Researcher: The target is a Metanogen output domain-containing protein from unclassified Theionarchaea.

Its sequence, possibly a single domain, is: MEKEFSPEFQGVVQHMSGLMGLTSAFKEKYGDEAIEVTKDFAEKMGTIIGNRIKEGAGISGSGIEDMEKVFRGFLSMAKPPHEFELSVEGNTLTMKREMPAVCPGLIAAKRMGIPPDMFCNTITIPIWTGVAKSVNPDAVHASELMSEQKCIESIEIP

The starting minibinder is: SVYELLEEFLKKYGFSPDSFYAFKGPLKALKKLIKRKRDDDDDDDDDVEDELEEFLEEFVDKYGPLLEPFPR

Predicted complex (target, then binder):
């Protein structure tokens, strides 16, 4: 048992592995529509996560500062925490990580033998979109890069 | 039923009881997808449930060992 990973983090890895494995098996048998089903559920999972963070921290607004607070909470769920640099310019929150990090989704992808970009596009990126929409339903999530080595993500409130 | 197989799968591989709800939604949606793919006069719910159970058993056989909660 690794001391650096909480039971909660290990549970996230397990759940993501199961979800993606199920999706991959369904895709092989029933086609690409299985991927779209999983993206939709991943986005809903992200919204649930975002709402829980809002409730736990007493966040009730829908502005870019509220978005930053929620995403700081979301990113802190990793153990050890990823070293993201968050900045706000106008109504855009930018989140950058330049250091390698332990990502539960990428660990899951390696365990399942699934390409990391397929995993991120099907599960991780939709989760981030769901978190953003929990704060503001009009929010737009753009992923420039999501990888073990670097992550560049932005949330814009129109 | 597919949900009973899912519960047995979760217990067998050491998933927490709360994990059931994380998979129940995707399985329900995929069941509806299977019913749409079989759009003909043969709309027997037992046939769809049997197909889902076979699929879940194949999934468990292929991926189950990879989903252990604590890698050795």
């Amino acid at each position: 048992m690794e001391k650096e990973f909480s039971p909660e983090f290990q549970g996230v890895v397990q759940h993501m592995s199961g979800l993606m494995g199920l999706t991959s098996a369904f895709k092989e048998k029933y086609g690409d529509e299985a991927i779209e089903v999983t993206k939709d559920f991943a986005e809903k999972m992200g919204t649930i996560i975002g709402n829980r963070i809002k409730e736990g921290a007493g966040i009730s607004g829908s502005g870019i500062e509220d978005m930053e607070k929620v995403f700081r909470g979301f990113l802190s769920m990793a153990k050890p925490p990823h070293e993201f640099e968050l900045s706000v310019e106008g109504n855009t929150l930018t989140m950058k990580r330049e250091m390698p990090a332990v990502c539960p989704g990428l660990i899951a992808a390696k365990r399942m033998g699934i390409p990391p970009d397929m995993f991120c596009n099907t599960i991780t990126i939709p989760i981030w979109t769901g978190v953003a929409k929990s704060v503001n339903p009009d929010a737009v999530h753009a992923s420039e890069l999501m990888s073990e080595q670097k992550c560049i993500e932005s949330i814009e409130i129109p | 039923s597919v949900y009973e197989l899912l519960e047995e799968f979760l217990k067998k591989y050491g998933f927490s009881p709360d994990s059931f709800y994380a998979f129940k939604g995707p399985l329900k949606a995929l069941k509806k997808l299977i019913k749409r793919k079989r759009d003909d006069d043969d709309d027997d719910d037992d046939d769809v449930e049997d197909e889902l159970e076979e699929f879940l058993e194949e999934f468990v056989d292929k991926y189950g060992p990879l989903l252990e909660p604590f890698p050795r």

Modeller: All structures and outcomes here are computational, coming from prediction rather than from an assay.

Researcher: So if I introduce P26L into the binder, does binding go down?

Modeller: No, predicted binding goes up sharply. The starting design has no reliable placement on the target, whereas L26, in the binder's second helix, settles against target L22, T38 and F41. Proline tends to disrupt helices, so leucine probably both steadies the helix and fills a largely nonpolar patch. This design becomes the reference, the best so far, on which further mutations are made.

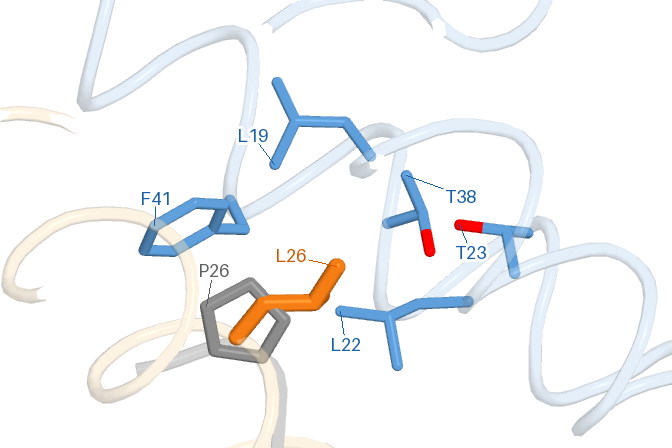
Binder mutation P26L, with the old side chain in gray, the new one in orange, and target residues including L22, T38 and F41 in blue. Each close-up shows one of several predicted models, with close polar atoms joined by dashes; the text follows the consensus of the predictions, so the two can differ.

Researcher: True or false: the variant with G25P and L26G would outperform the reference in binding the target.

Modeller: False, it is predicted to underperform by a wide margin. Binder G25 only grazes target F41, but L26 lies against L22, T38 and F41, and with both replaced the binder has no dependable pose. Losing the leucine side chain and placing two poor helix formers side by side could each contribute.

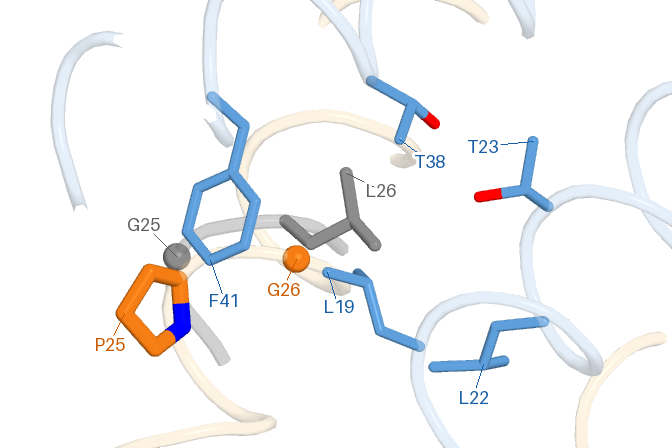
Binder mutations G25P and L26G, with target L22, T38 and F41.

Researcher: Should F15Y, G25W and F70S go into the affinity-maturation round?

Modeller: No; together they seem to undermine predicted binding. Binder Y15 keeps the contact with target Q14 and adds a hydrogen bond to its backbone, while W25 meets target F41 more fully than glycine does. However, binder loop residue F70 rests on target Q10, V13 and R111, and the small, polar serine holds none of them. Binder F59 and Y63 also lose target A25. The losses may outweigh the gains, though no single mutation can be blamed.

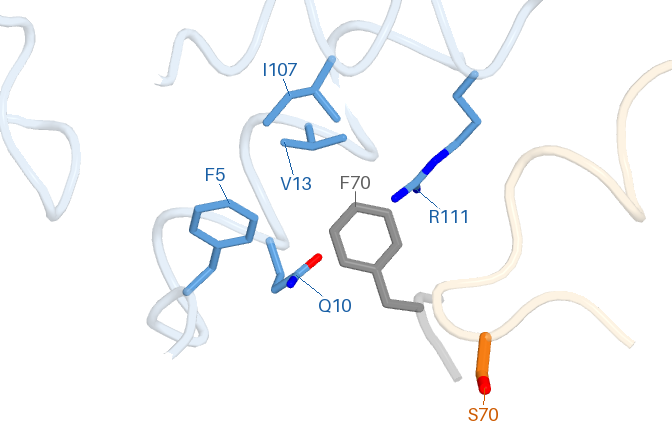
Binder mutation F70S, with target Q10, V13 and R111.

Researcher: If I introduce F15I, L26M and L52F, does binding go down?

Modeller: Yes, it drops in the prediction. Binder residue 15 shifts from target Q14 to H15, M26 trades target L22 for L19, and F52 leans on target F26, which L52 only brushes. Binder A22 and F23 gain target F41, and A29 gains V37. Meanwhile, binder Y13 and S19 lose their hydrogen bonds to target Q14 and H15, and F23 leaves G18. That suggests the binder sits differently, and less favorably, despite the new contacts.

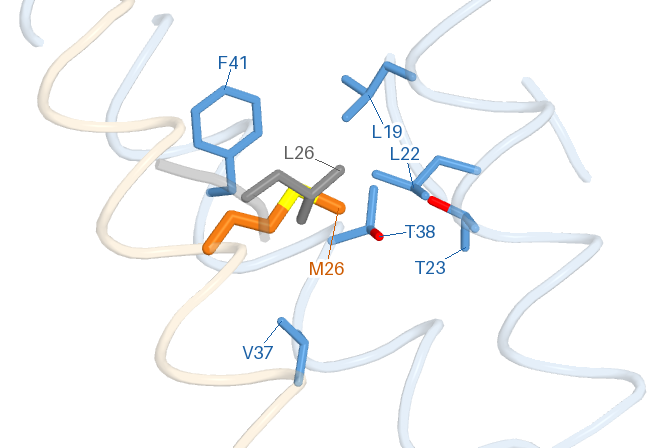
Binder mutation L26M, with target L19, L22, T38 and F41.

Researcher: True or false: the variant with A29E and F55L would outperform the reference.

Modeller: True, it is expected to outperform it, and both mutations carry forward. Binder residue 29 stays peripheral, with glutamate skimming target F41 and K44 as well as V37. In the third helix, F55 spans target L22, A25 and F26, while L55 touches only F26. Binder L27 and L30 now reach target F26 and L22, respectively, and L33 moves from F26 to Y30. The smaller leucine may let the second helix settle in, although it is not tested alone. The gain comes despite binder E58 losing its salt bridge to target K29, and F59 losing A25.

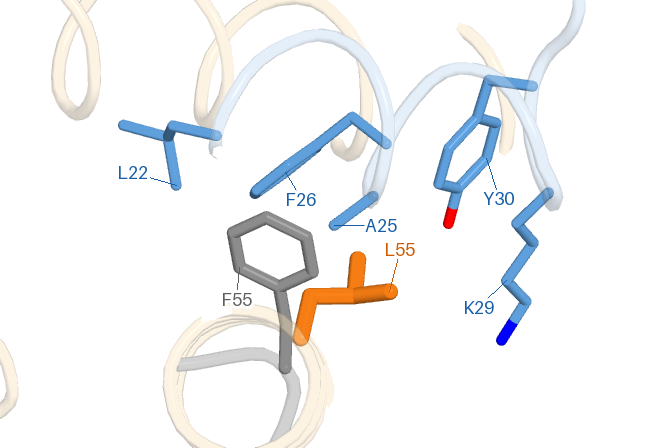
Binder mutation F55L, with target L22, A25 and F26.

Researcher: Should A22V, E58V and L67V go into the maturation round?

Modeller: Yes; they seem to boost modelled binding, giving a new reference. Binder A22 scarcely reaches target F41, but V22 nestles among H15, L19, F41 and M45. Binder V58 replaces a glutamate lacking a steady partner and covers target A25. V67, like the leucine, touches target S17 and makes a backbone hydrogen bond to Q14. Binder Y63 also gains target A25 and a hydrogen bond to E28. Better nonpolar coverage is a plausible reason, but the credit belongs to the set.

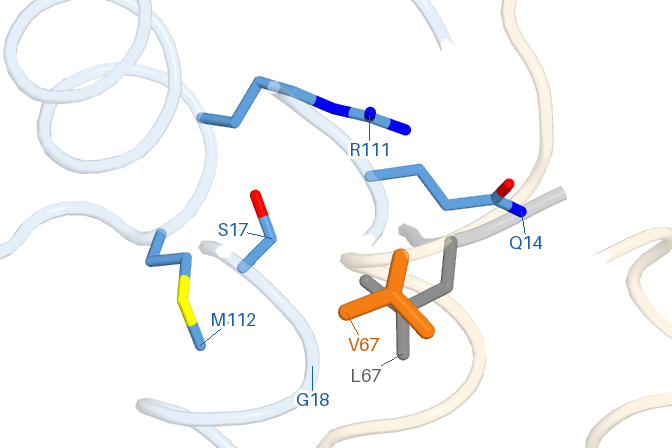
Binder mutation L67V, with target Q14, S17 and G18.

Researcher: So if I introduce K12D and R72Q, does binding go down?

Modeller: No, computed binding goes up, and both join the reference. Neither binder position, 12 in the first helix or 72 at the tail, has a lasting target contact before or after. The binder becomes more negatively charged, but the contacts do not explain the gain.

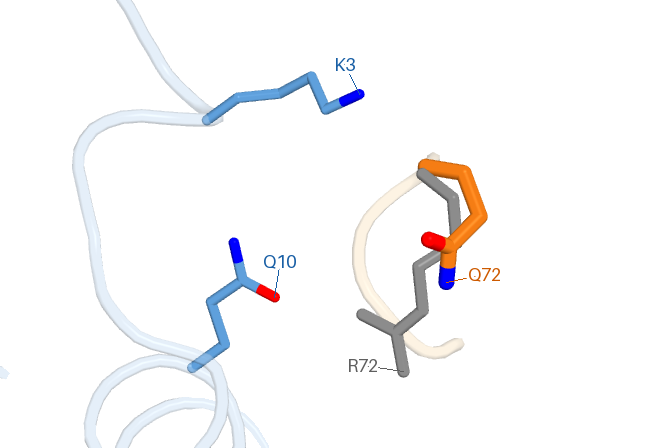
Binder mutation R72Q, with target K3 and Q10.

Researcher: True or false: the variant with K11R and E54R would bind better than the reference.

Modeller: False, the two are predicted to tie, so the reference stands. Binder residue 11 has no steady target contact either way. Nor does E54, but R54 brings a positive charge close to target K29, and binder E51 stops nestling against target K29 and Y30. Any repulsion appears to cost little.

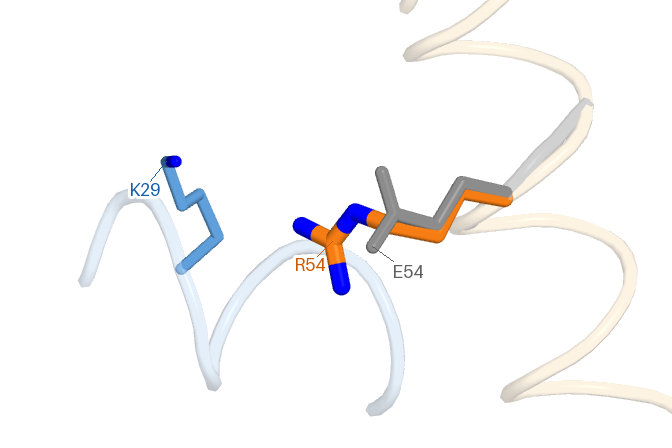
Binder mutation E54R, with target K29.

Researcher: Should E54R alone go into the maturation round?

Modeller: It's optional; predicted binding seems unaffected, and it is not carried forward. The arginine again sits near target K29, and binder E51 loses its snug fit against target Y30. A long, flexible side chain at the rim may leave water room to screen the like charges.

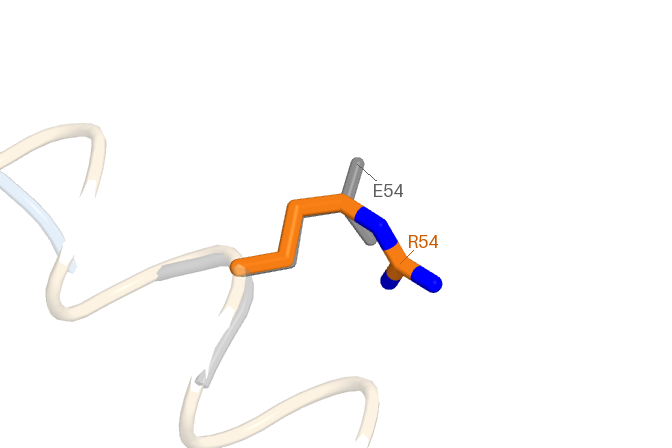
Binder mutation E54R, with no target residue near enough to draw.

Researcher: If I introduce K62R, does binding go down?

Modeller: No, it holds steady in the prediction, and the reference keeps K62. Both lysine and arginine lie along target E28 and form a salt bridge with it, so either positive side chain seems to serve.

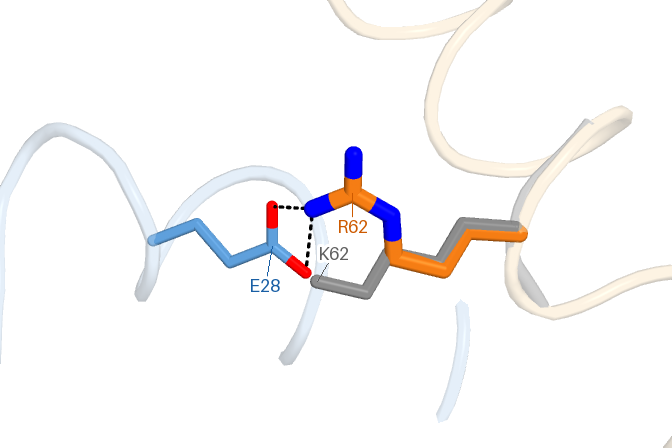
Binder mutation K62R, with target E28.

Researcher: True or false: the S19A variant would outperform the reference.

Modeller: False, their modelled binding is about equal, so S19 stays. This binder serine hydrogen-bonds to target H15, while alanine makes no stable contact. The bond apparently adds little, perhaps because water can satisfy the same groups.

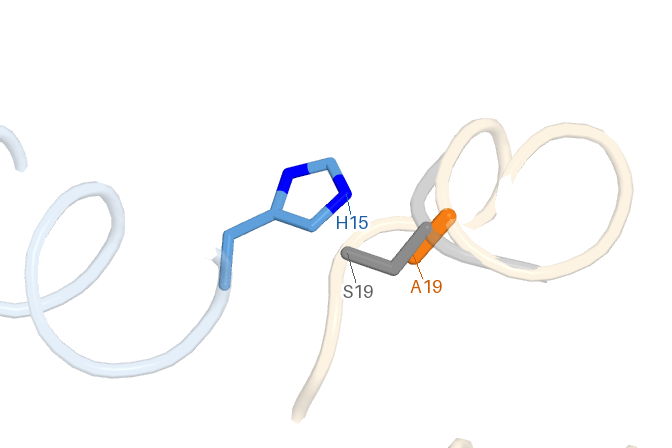
Binder mutation S19A, with target H15.

Researcher: Should E4D go into the affinity-maturation round?

Modeller: Optional; computed binding seems unaffected, and the reference is unchanged. The mutation shortens an acidic side chain in the binder's first helix, and neither version engages the target consistently.

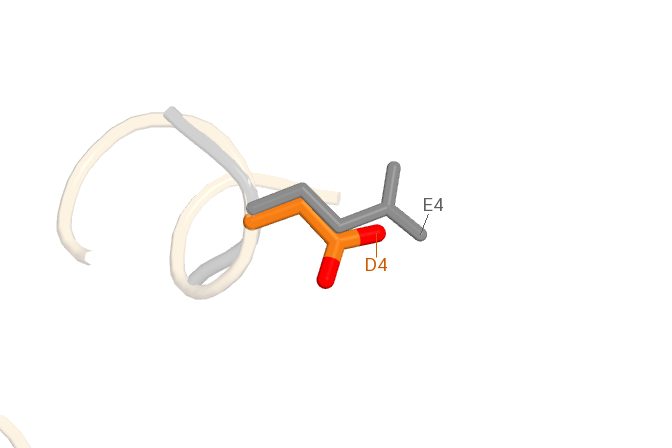
Binder mutation E4D, with no target residue close enough to show.

Researcher: So if I introduce Y13Q, Y63F and F70L, does binding go down?

Modeller: Yes, it is predicted to drop. Binder Q13 preserves the backbone hydrogen bond to target Q14. F63 still covers target G21, S24 and A25, but lacks the hydroxyl that bonds to E28. Binder L70 keeps target Q10 and R111 while losing V13. The changes at 63 and 70 are the likelier causes, though this design cannot separate them.

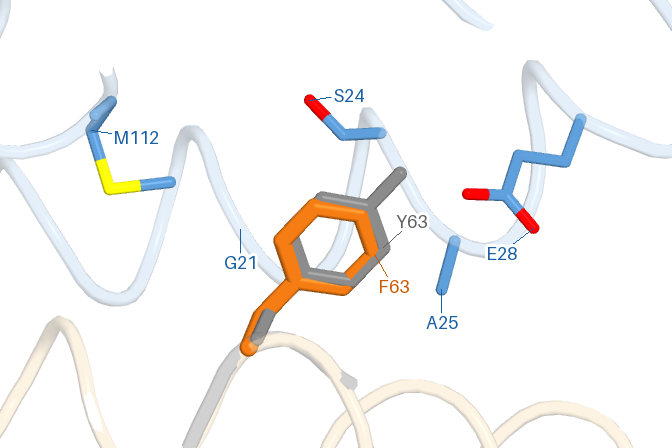
Binder mutation Y63F, with target G21, S24, A25 and E28.

Researcher: True or false: the variant with L55Q, F59Y and F70Q would outperform the reference.

Modeller: False, it is expected to bind far more weakly. Binder Q55 retains target F26, adds K29 and hydrogen-bonds to the backbone of A25. Binder Y59 retains target G18, G21 and L22 and bonds to the backbone of G18. Elsewhere, binder F15 gains target G18, and E54 forms a salt bridge with K29.

Against that, Q70 loses phenylalanine's hold on target Q10, V13 and R111, while binder L27, I34 and K37 pull away from target L22, F26 and Y30, respectively. The new polar bonds probably cannot repay the lost packing and the cost of burying polar groups.

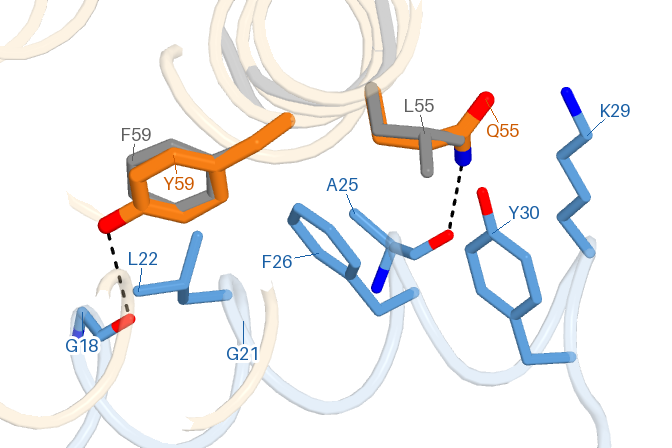
Binder mutations L55Q and F59Y, with target G18, L22, A25, F26 and K29.

Researcher: Should Y13R go into the maturation round?

Modeller: Optional; predicted binding is about the same, and the reference keeps tyrosine. Binder residue 13 bonds to target Q14 through its backbone, which likely explains why the side chain can change. Binder L55 picks up a contact with target Y30 as E51 gives one up.

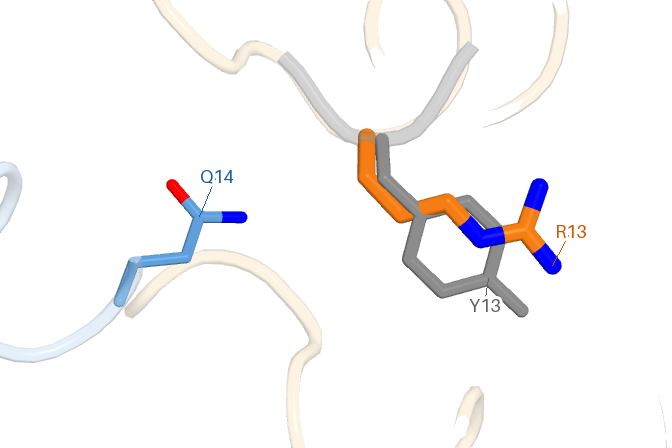
Binder mutation Y13R, with target Q14.

Researcher: If I introduce E51W, does binding go down?

Modeller: Yes, predicted binding drops steeply. Binder E51, in the third helix, fits against target K29 and Y30, with a salt bridge to the lysine and a hydrogen bond to the tyrosine. Bulky, uncharged tryptophan makes neither bond and merely grazes Y30, and binder L55 reaching that tyrosine does not compensate. Since other designs loosen E51's packing without penalty, the lost polar bonds or the added bulk are the likelier cause.

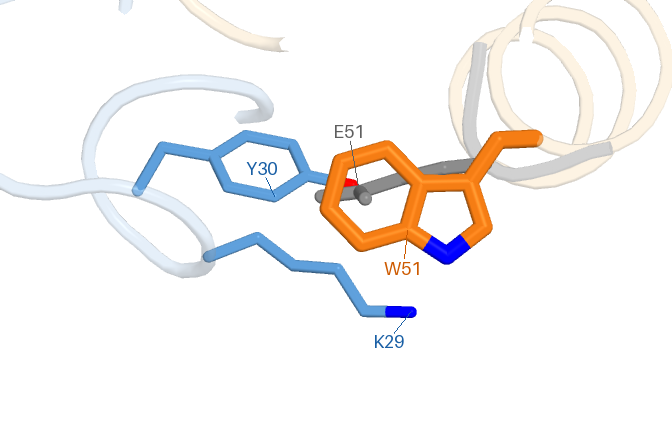
Binder mutation E51W, with target K29 and Y30.

Researcher: Which design comes out best overall?

Modeller: The one carrying K12D, A22V, P26L, A29E, F55L, E58V, L67V and R72Q. It is predicted to bind far better than the start, with a confidently modelled interface.

Its sequence is: SVYELLEEFLKDYGFSPDSFYVFKGLLKELKKLIKRKRDDDDDDDDDVEDELEELLEVFVDKYGPLVEPFPQ

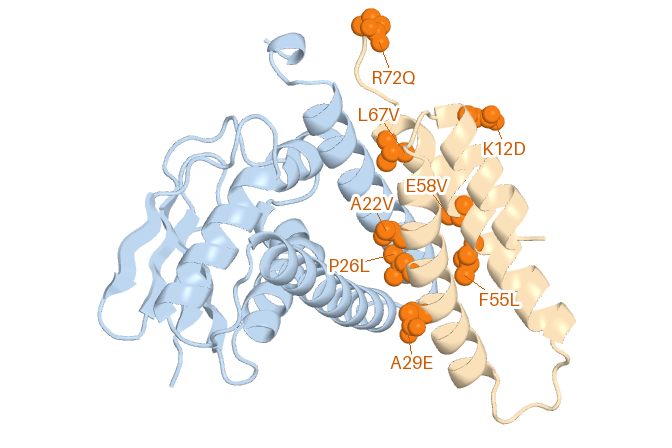
The final complex, with the target in pale blue, the binder in pale orange and side chains that differ from the start as orange spheres.

Researcher: What does this target want from a binder?

Modeller: The predictions favor a nonpolar face built from the binder's second and third helices. Leucine at 26, against target L22, T38 and F41, has the clearest support. Around it, binder V22, F23, L27, L30, L33 and I34 cover a surface that includes target L19, L22, F26, V37 and F41. From the third helix, L52 and L55 meet target F26, V58 meets A25, and the rings of F59 and Y63 lie over small target residues around G21. Phenylalanine also seems preferred at binder 70: every design replacing it fares worse, though always with other mutations present.

At the rim, the predictions favor glutamate at binder 51 for target K29 and Y30. Target E28 accepts lysine or arginine at binder 62 and may benefit from tyrosine at 63, while binder K37 pairs with target E33. Binder positions 4, 11, 13, 19 and 54 tolerate some change.

The things to avoid are proline or glycine at binder 26, tryptophan at 51, and probably new polar groups at 55 and 59. In these predictions, extra hydrogen bonds do not rescue a design that gives up nonpolar packing.